Researcher: The target is a RuvB C-terminal winged helix domain-containing protein, and the binder is a nanobody.

Target sequence: MDRHGFDSLDRRLLATLVENFAGGPVGLDSLATAIGEERDTIEDVIEPYLIQQGYLMRTPRGRTATPKTWDYLGLRAPADRTQRGIFESE

Starting nanobody: EVQLVESGGGLVQPGGSLRLSCAASGFTLSSGAMSWVRQAPGKGLEWIGRIFAVGFAFYNPSLQSLVTISRDNSKNTLYLQMNSLRAEDTATYYCARAVFGRGDFDYWGQGTTVTVSS

The two are predicted to dock like this:
Amino acid sequence: MDRHGFDSLDRRLLATLVENFAGGPVGLDSLATAIGEERDTIEDVIEPYLIQQGYLMRTPRGRTATPKTWDYLGLRAPADRTQRGIFESE
Amino acid sequence: EVQLVESGGGLVQPGGSLRLSCAASGFTLSSGAMSWVRQAPGKGLEWIGRIFAVGFAFYNPSLQSLVTISRDNSKNTLYLQMNSLRAEDTATYYCARAVFGRGDFDYWGQGTTVTVSS
């Protein structure tokens, strides 16, 4: 576990969400495929802690990284709510 | 002032290995995400990969078996290890500080040239 109480799977989920999906929103099936885990493991085991700690949100359009996740990874969150830029990179 | 200086390029035989260095100053390397990109003569930029502040690295799928990104925090230096080099790996290699996406950088080095030739 790292200094935030995150294990390697937690870090892989957050890093993958940002790297492959521009921080979301992304559906559970797409996220599961990208990190190589079962949907139930992500939804029931990994996500609850990340949501509780404020790194991840479930939205009607899917999972989205919060600004805490971007900072944790050493990046800048998108400048404002320019969601069109995020969608265009999908 | 942020500066990135690449080094370690040169001539290498096909099948050889090479480690490139990127000395960072003006910021703590481990606090940011860092990328390697390359440009072959007469070609566009190609993203090689990046390493996040927390130490996870992601790579271009076409290169991931050949390259490894690492860093030495005590020397504030980023590395690119390249193995099994081929003529098509001839390029100028750049390190860059990532901001958001794969194409978003706020600082670049001047590059170091790698030539793979028999």

Where is the site?

Modeller: It spans a helical surface, including target Arg11, Ala15, Glu19, Trp70 and Leu73, and a loop from Gly74 to Glu88. Numbering runs sequentially along each chain, with no antibody scheme. Nothing here is assayed; structures and binding effects alike are computed.

Researcher: The first candidate has asparagine in place of Ala33, a CDR1 residue that packs against target Leu75 and shares a backbone hydrogen bond with Gly74. How does that alter recognition?

Modeller: Predicted recognition worsens, and no reliable pose emerges. A larger side chain probably fits poorly so near the target's backbone.

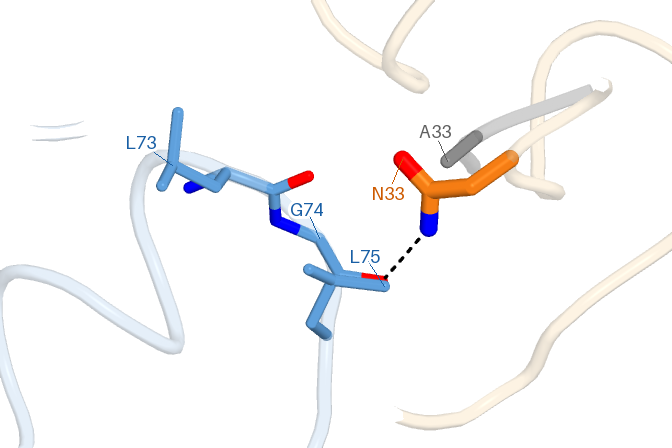
Asparagine in place of Ala33 near target Gly74 and Leu75, with the old side chain gray, the new one orange and target residues blue. These views use one predicted model apiece and draw its polar contacts as dashes; the text follows the consensus of the predictions, so the two can differ.

Researcher: Take serine in place of Ala53 in CDR2, with tyrosine in place of Val99 and methionine in place of Phe100 in CDR3. Ala53 and Val99 make backbone bonds to target Leu73 and Arg76 respectively, and Phe100 meets Trp70 and Pro78. Does the binder attach better?

Modeller: No, it is predicted to attach less well, so the start remains the running best. Without a dependable pose, the cause is unclear.

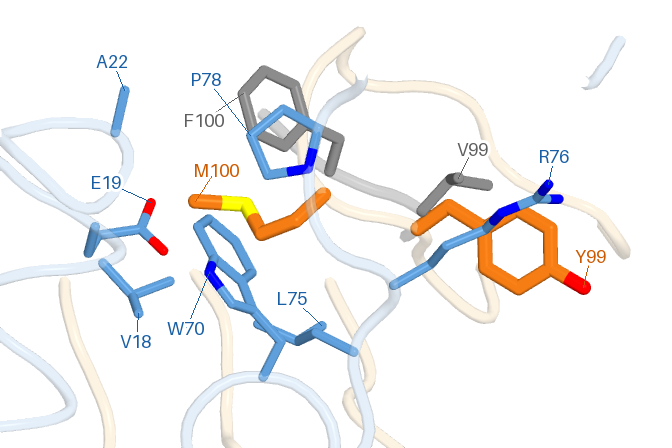
Tyrosine in place of Val99 and methionine in place of Phe100, near target Trp70, Arg76 and Pro78.

Researcher: In CDR2, Phe52 touches target Ala15, Glu19, Leu73 and Leu75, and Val54 touches Arg11 and Tyr72. With leucine in place of Phe52 and isoleucine in place of Val54, is less affinity retained?

Modeller: No, this candidate holds more predicted affinity and becomes the running best. Leucine keeps the same partners, isoleucine adds target Leu73, and binder Arg50 gains Leu75. The aliphatic pair may fit this hydrophobic patch more closely, though neither earns the credit alone.

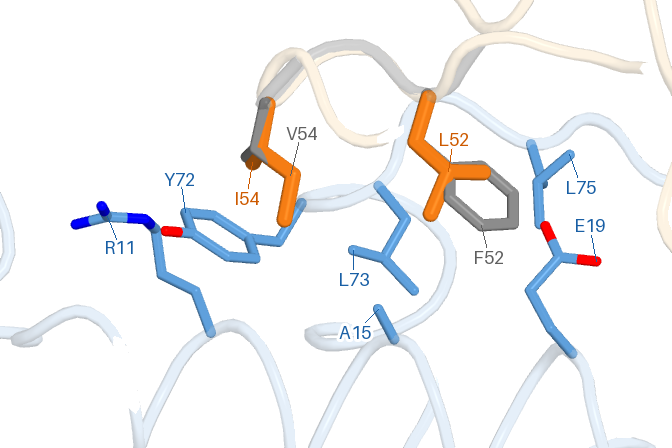
Leucine in place of Phe52 and isoleucine in place of Val54, overlaid near target Ala15, Tyr72 and Leu73.

Researcher: What's the verdict on histidine in place of Phe58, which lies in CDR2 against target Ala15 and Glu19?

Modeller: Favourable: modelled binding improves, and the replacement carries forward. Histidine keeps only Glu19, which may suit its polar ring. Contacts gained elsewhere could also contribute: binder Ala33 packs against target Gly74, framework Trp47 meets Gly85, and Ala98 bonds to the backbone of Arg76.

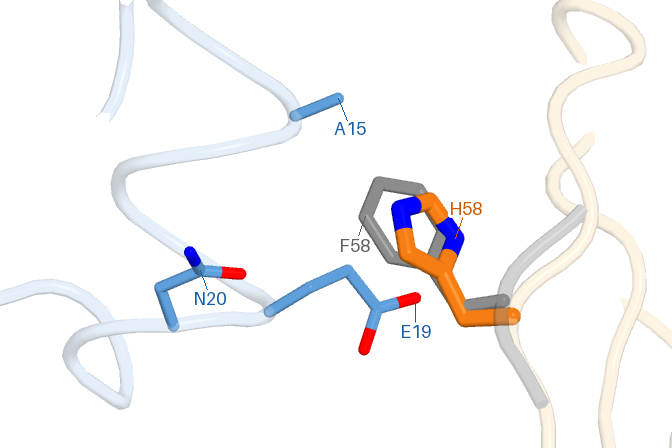
Histidine in place of Phe58, near target Ala15 and Glu19.

Researcher: Nearby, Phe56 covers target Arg11, Arg12 and Ala15. Will isoleucine in place of Phe56, plus phenylalanine in place of His58 beside Glu19, let the binder engage more strongly?

Modeller: No, less strongly by prediction. Isoleucine keeps those partners and phenylalanine regains Ala15, but the pose shifts. Binder Arg102 gains a salt bridge to Glu19, while a set of loop contacts disappears: binder Ala33 packing against target Gly74, Trp47 against Gly85, and Leu45's backbone bond to Ile86. That trade may be unfavourable here.

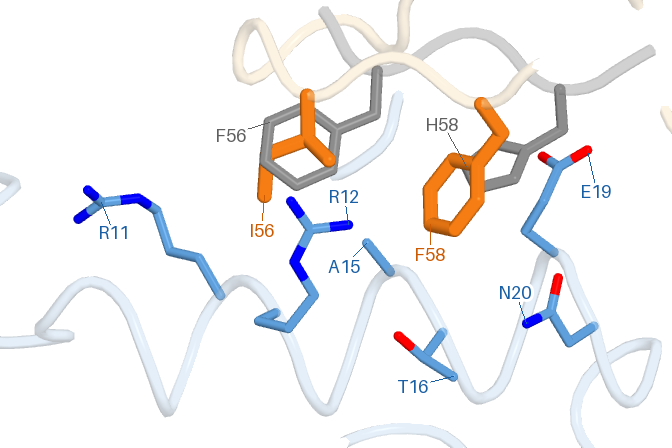
Isoleucine in place of Phe56 and phenylalanine in place of His58, near target Arg11, Ala15 and Glu19.

Researcher: Consider leucine in place of Ser31, tyrosine in place of His58 and glycine in place of Phe100. Ser31 grazes target Gly74, His58 meets Glu19, and Phe100 covers Trp70 and Leu75 through Pro78. Does this hurt or help?

Modeller: It hurts predicted binding greatly. Leucine still grazes Gly74 and tyrosine adds Ala15, but glycine hardly reaches the target, and the shifted pose loses that set of loop contacts. Leaving no side chain against Trp70 and Pro78 plausibly contributes.

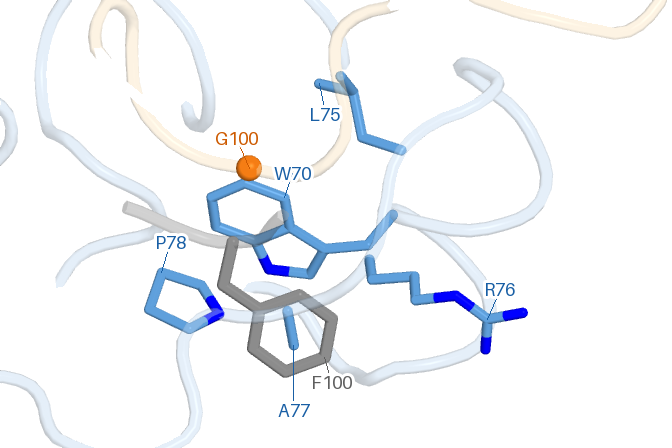
Glycine in place of Phe100, near target Trp70 and Pro78.

Researcher: How does tyrosine in place of Gly32, a CDR1 residue just brushing target Gly74, alter recognition?

Modeller: Computed recognition worsens. Tyrosine reaches target Arg76 and the Arg102 salt bridge forms, but the same loop contacts go. The ring may be too bulky here.

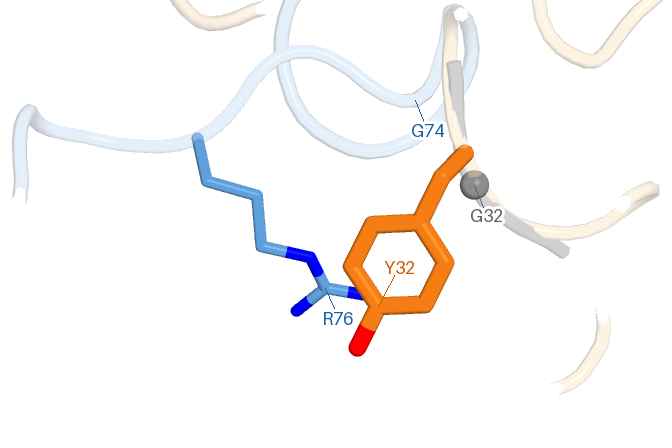
Tyrosine in place of Gly32, near target Gly74 and Arg76.

Researcher: Binder Arg50 forms a salt bridge with target Glu19, Ala53 bonds to Leu73, and Val99 lies along Arg76 through Pro78. Does a candidate with leucine in place of Arg50, phenylalanine in place of Ala53 and glutamine in place of Val99 attach better?

Modeller: No, it is predicted to attach far less well, and its pose is uncertain. The lost charge pair and crowding at position 53 are both plausible causes.

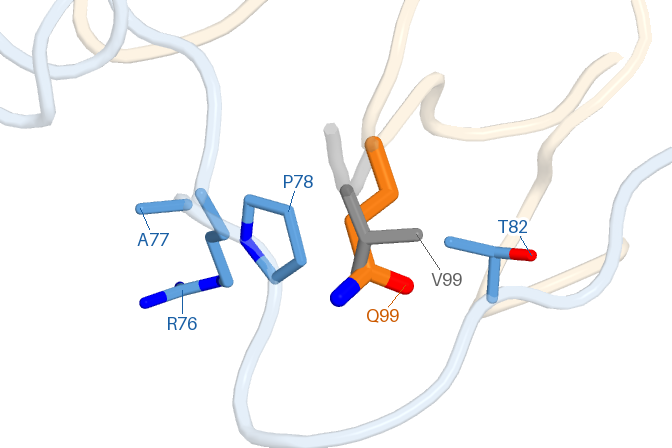
Glutamine in place of Val99, near target Arg76, Ala77 and Pro78.

Researcher: In CDR3, Asp104 pairs with target Arg84 and Tyr107 rests against Arg81. With serine in place of Asp104 and arginine in place of Tyr107, is less affinity retained?

Modeller: Yes, far less is predicted. Neither new residue holds a steady contact, the pose moves, and the same loop contacts go. Removing an acid and adding a positive charge probably suits this arginine-rich stretch poorly.

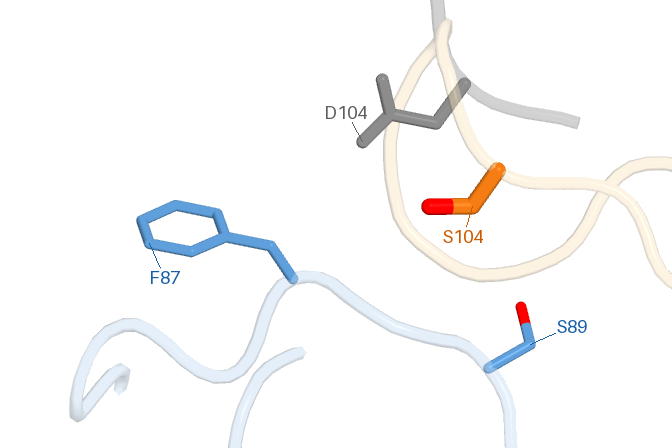
Serine in place of Asp104, overlaid with target Phe87 and Ser89 shown.

Researcher: What's the verdict on threonine in place of Ala33, by target Gly74 and Leu75, and serine in place of Phe105, which packs and backbone-bonds with target Gln83?

Modeller: Unfavourable, with much weaker expected binding and no settled pose. Extra bulk at 33 may crowd the loop, while serine gives up hydrophobic surface.

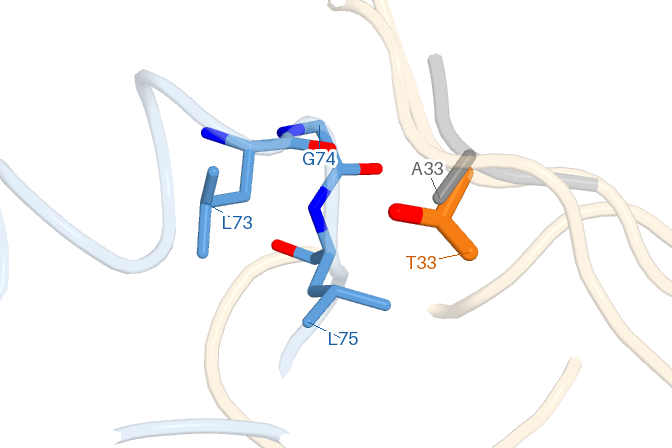
Threonine in place of Ala33, laid onto the earlier pose near target Gly74 and Leu75.

Researcher: Binder Ile54 touches target Arg11, Tyr72 and Leu73, and Ala98 bonds to Arg76. Will tyrosine in place of Ile54 and phenylalanine in place of Ala98 strengthen engagement?

Modeller: No, modelled engagement is far weaker, and the pose is unresolved. Either ring may be too large for its position.

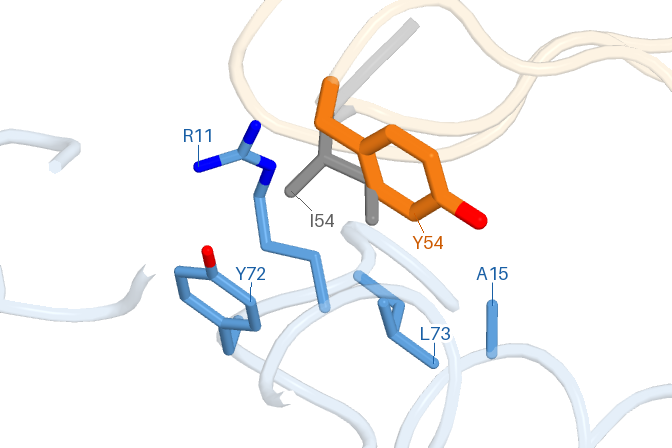
Tyrosine in place of Ile54, laid onto the earlier pose near target Arg11, Tyr72 and Leu73.

Researcher: Take leucine in place of both Gly32 and Val99, with phenylalanine in place of Arg102. Gly32 grazes target Gly74, Val99 lines Arg76 through Pro78, and Arg102 meets Phe87 and Glu19's backbone. Does this hurt or help?

Modeller: It hurts computed binding greatly. Leu32 still only grazes Gly74, Leu99 keeps just Arg76, and phenylalanine scarcely reaches Glu19, in a shifted pose lacking the same loop contacts. Losing arginine's hydrogen bond may contribute.

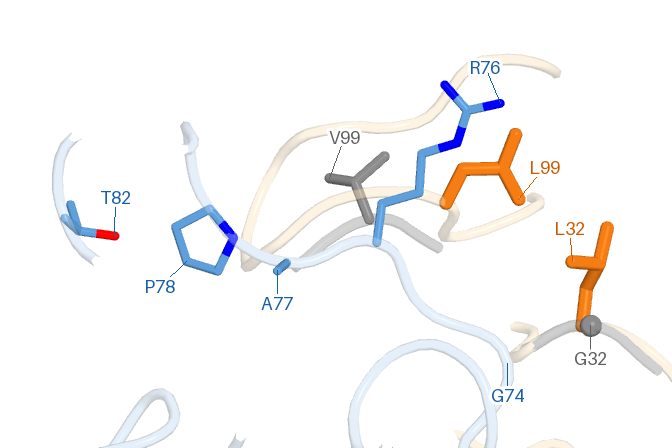
Leucine in place of both Val99 and Gly32, near target Gly74, Arg76 and Pro78.

Researcher: How does histidine in place of Tyr107, against target Arg81, alter recognition?

Modeller: Predicted recognition worsens sharply. Histidine finds no lasting partner, and binder Leu45 and Trp47 lose their backbone bonds to target Ile86. Tyrosine's larger ring may help hold the loop in position.

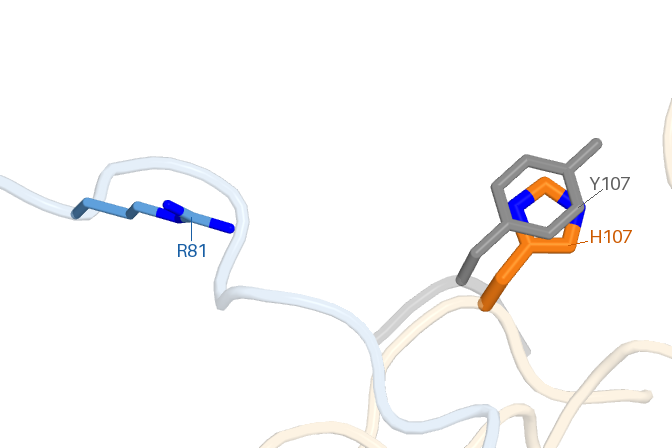
Histidine in place of Tyr107, near target Arg81.

Researcher: Binder Asp106 also rests against target Arg81. With glutamine in place of Asp106, does the binder attach better?

Modeller: No, it is expected to attach far less well, with no trustworthy pose. The negative charge probably matters beside the loop's arginines.

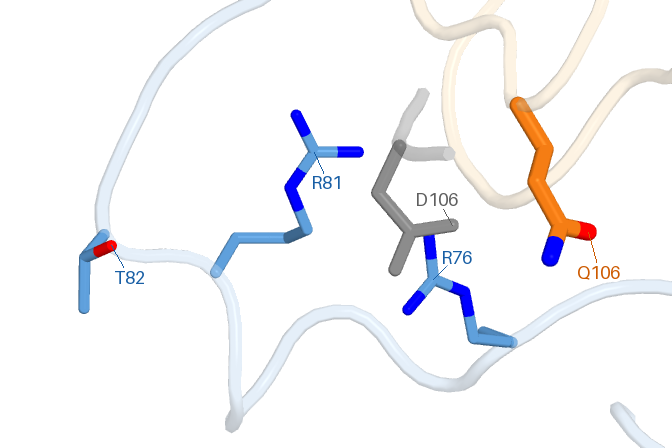
Glutamine in place of Asp106, near target Arg76 and Arg81.

Researcher: With tyrosine in place of Ala98, the backbone partner of target Arg76, is less affinity retained?

Modeller: Yes, predicted affinity falls steeply, and no clear pose emerges. This lone replacement suggests that position 98 lacks room for a ring.

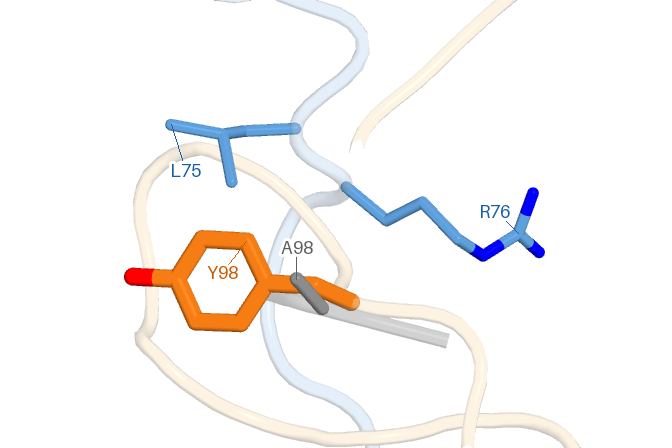
Tyrosine in place of Ala98, laid onto the earlier pose near target Leu75 and Arg76.

Researcher: What's the verdict on serine in place of both Gly32 and Phe100, with phenylalanine in place of His58? Gly32 brushes target Gly74, His58 meets Glu19, and Phe100 covers Trp70 and Leu75 through Pro78.

Modeller: Favourable: modelled binding improves, making this the running best. Ser32 still brushes Gly74, Phe58 adds Ala15, and Ser100 keeps Trp70 and Pro78. The pose shifts and the same loop contacts go, so their loss alone cannot explain earlier setbacks. Framework Val37 and Leu45 now meet target Phe87, and Val99 regains its bond to Arg76. These gains may compensate, though no single replacement can be credited.

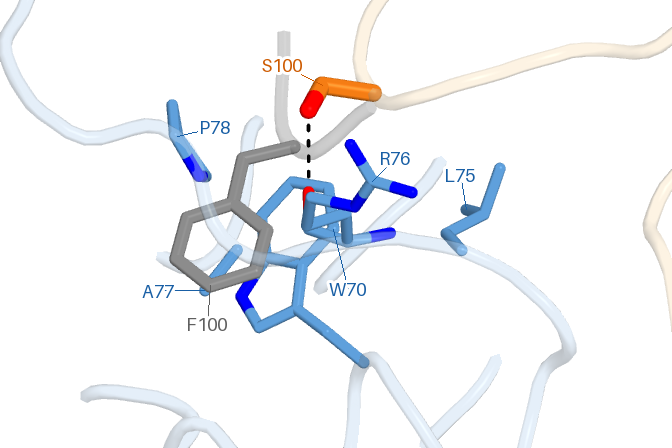
Serine in place of Phe100, near target Trp70 and Pro78.

Researcher: Will isoleucine in place of Phe56, over target Arg11, Arg12 and Ala15, let this binder engage more strongly?

Modeller: No, about as strongly by prediction, so phenylalanine stays. Isoleucine loses Arg12 but keeps Arg11 and Ala15, which appears sufficient.

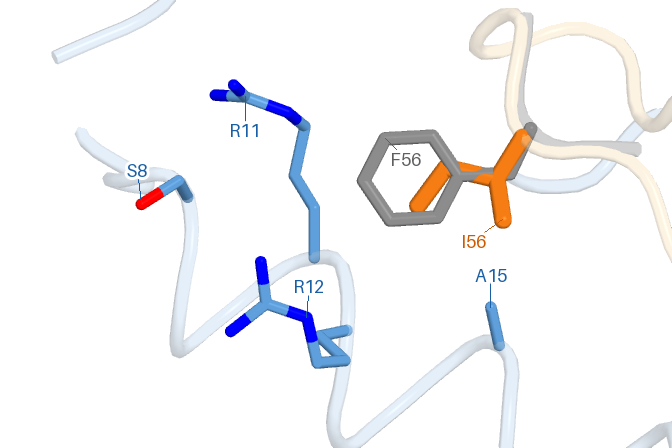
Isoleucine in place of Phe56, near target Arg11, Arg12 and Ala15.

Researcher: Binder Val99 bonds to target Arg76, and Ser100 touches Trp70 and Pro78. Say whether isoleucine in place of Val99 with tyrosine in place of Ser100 hurts or helps.

Modeller: It hurts predicted binding. Both keep their partners, isoleucine adds packing against Arg76, and binder Asp106 gains a salt bridge there, so the contacts don't explain the decline.

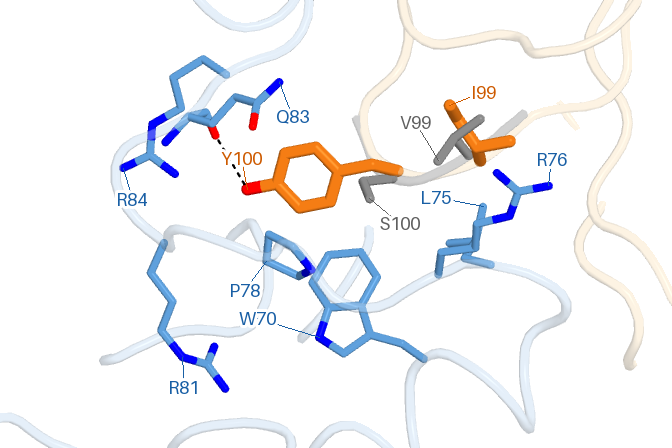
Tyrosine in place of Ser100 and isoleucine in place of Val99, near target Trp70, Arg76 and Pro78.

Researcher: How do leucine in place of Ala33, by target Gly74 and Leu75, and valine in place of Phe105, now against target Phe87, alter recognition?

Modeller: Computed recognition worsens greatly, leaving the pose uncertain. Crowding at 33 and lost aromatic packing are both plausible.

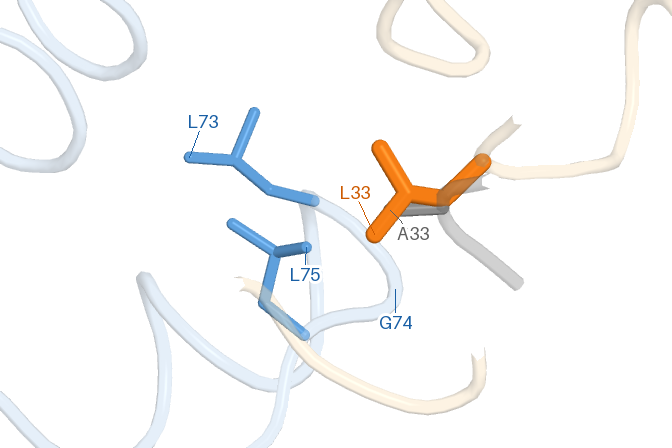
Leucine in place of Ala33, near target Gly74 and Leu75.

Researcher: Which candidate is best overall?

Modeller: The one carrying Ser32, Leu52, Ile54 and Ser100, with the original Phe58. It is predicted to bind far better than the start, with a confidently modelled interface.

Final nanobody: EVQLVESGGGLVQPGGSLRLSCAASGFTLSSSAMSWVRQAPGKGLEWIGRILAIGFAFYNPSLQSLVTISRDNSKNTLYLQMNSLRAEDTATYYCARAVSGRGDFDYWGQGTTVTVSS

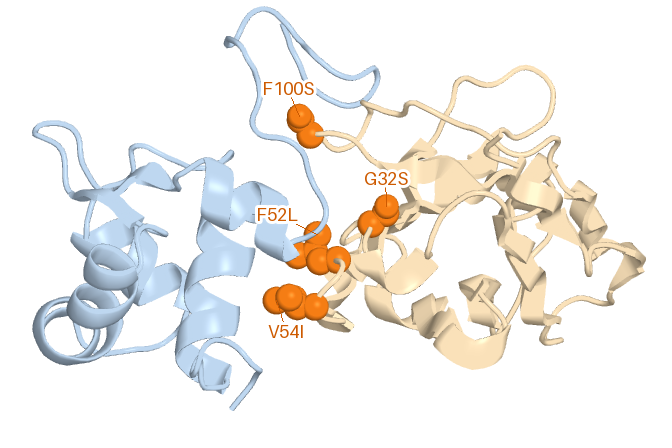
The final complex, with the target pale blue, the binder pale orange and side chains differing from the start as orange spheres.

Researcher: What does this target want from a binder?

Modeller: The predictions favour hydrophobic CDR2 residues over the target's helices: Leu52 with Ile54, phenylalanine or isoleucine at 56, and phenylalanine or histidine at 58, depending on the other residues. Binder Arg50 and Arg102 pair with target Glu19. Compact Ala33, Ala53 and Val99 make backbone bonds to target Gly74, Leu73 and Arg76, while binder Phe105 and framework Val37, Leu45 and Trp47 gather around target Phe87. Serine can suffice at 100.

They also favour keeping binder Asp104, Asp106 and Tyr107 for the arginine-rich loop, and disfavour enlarging Ala33, putting rings at 32 or 98, or stripping acids from CDR3.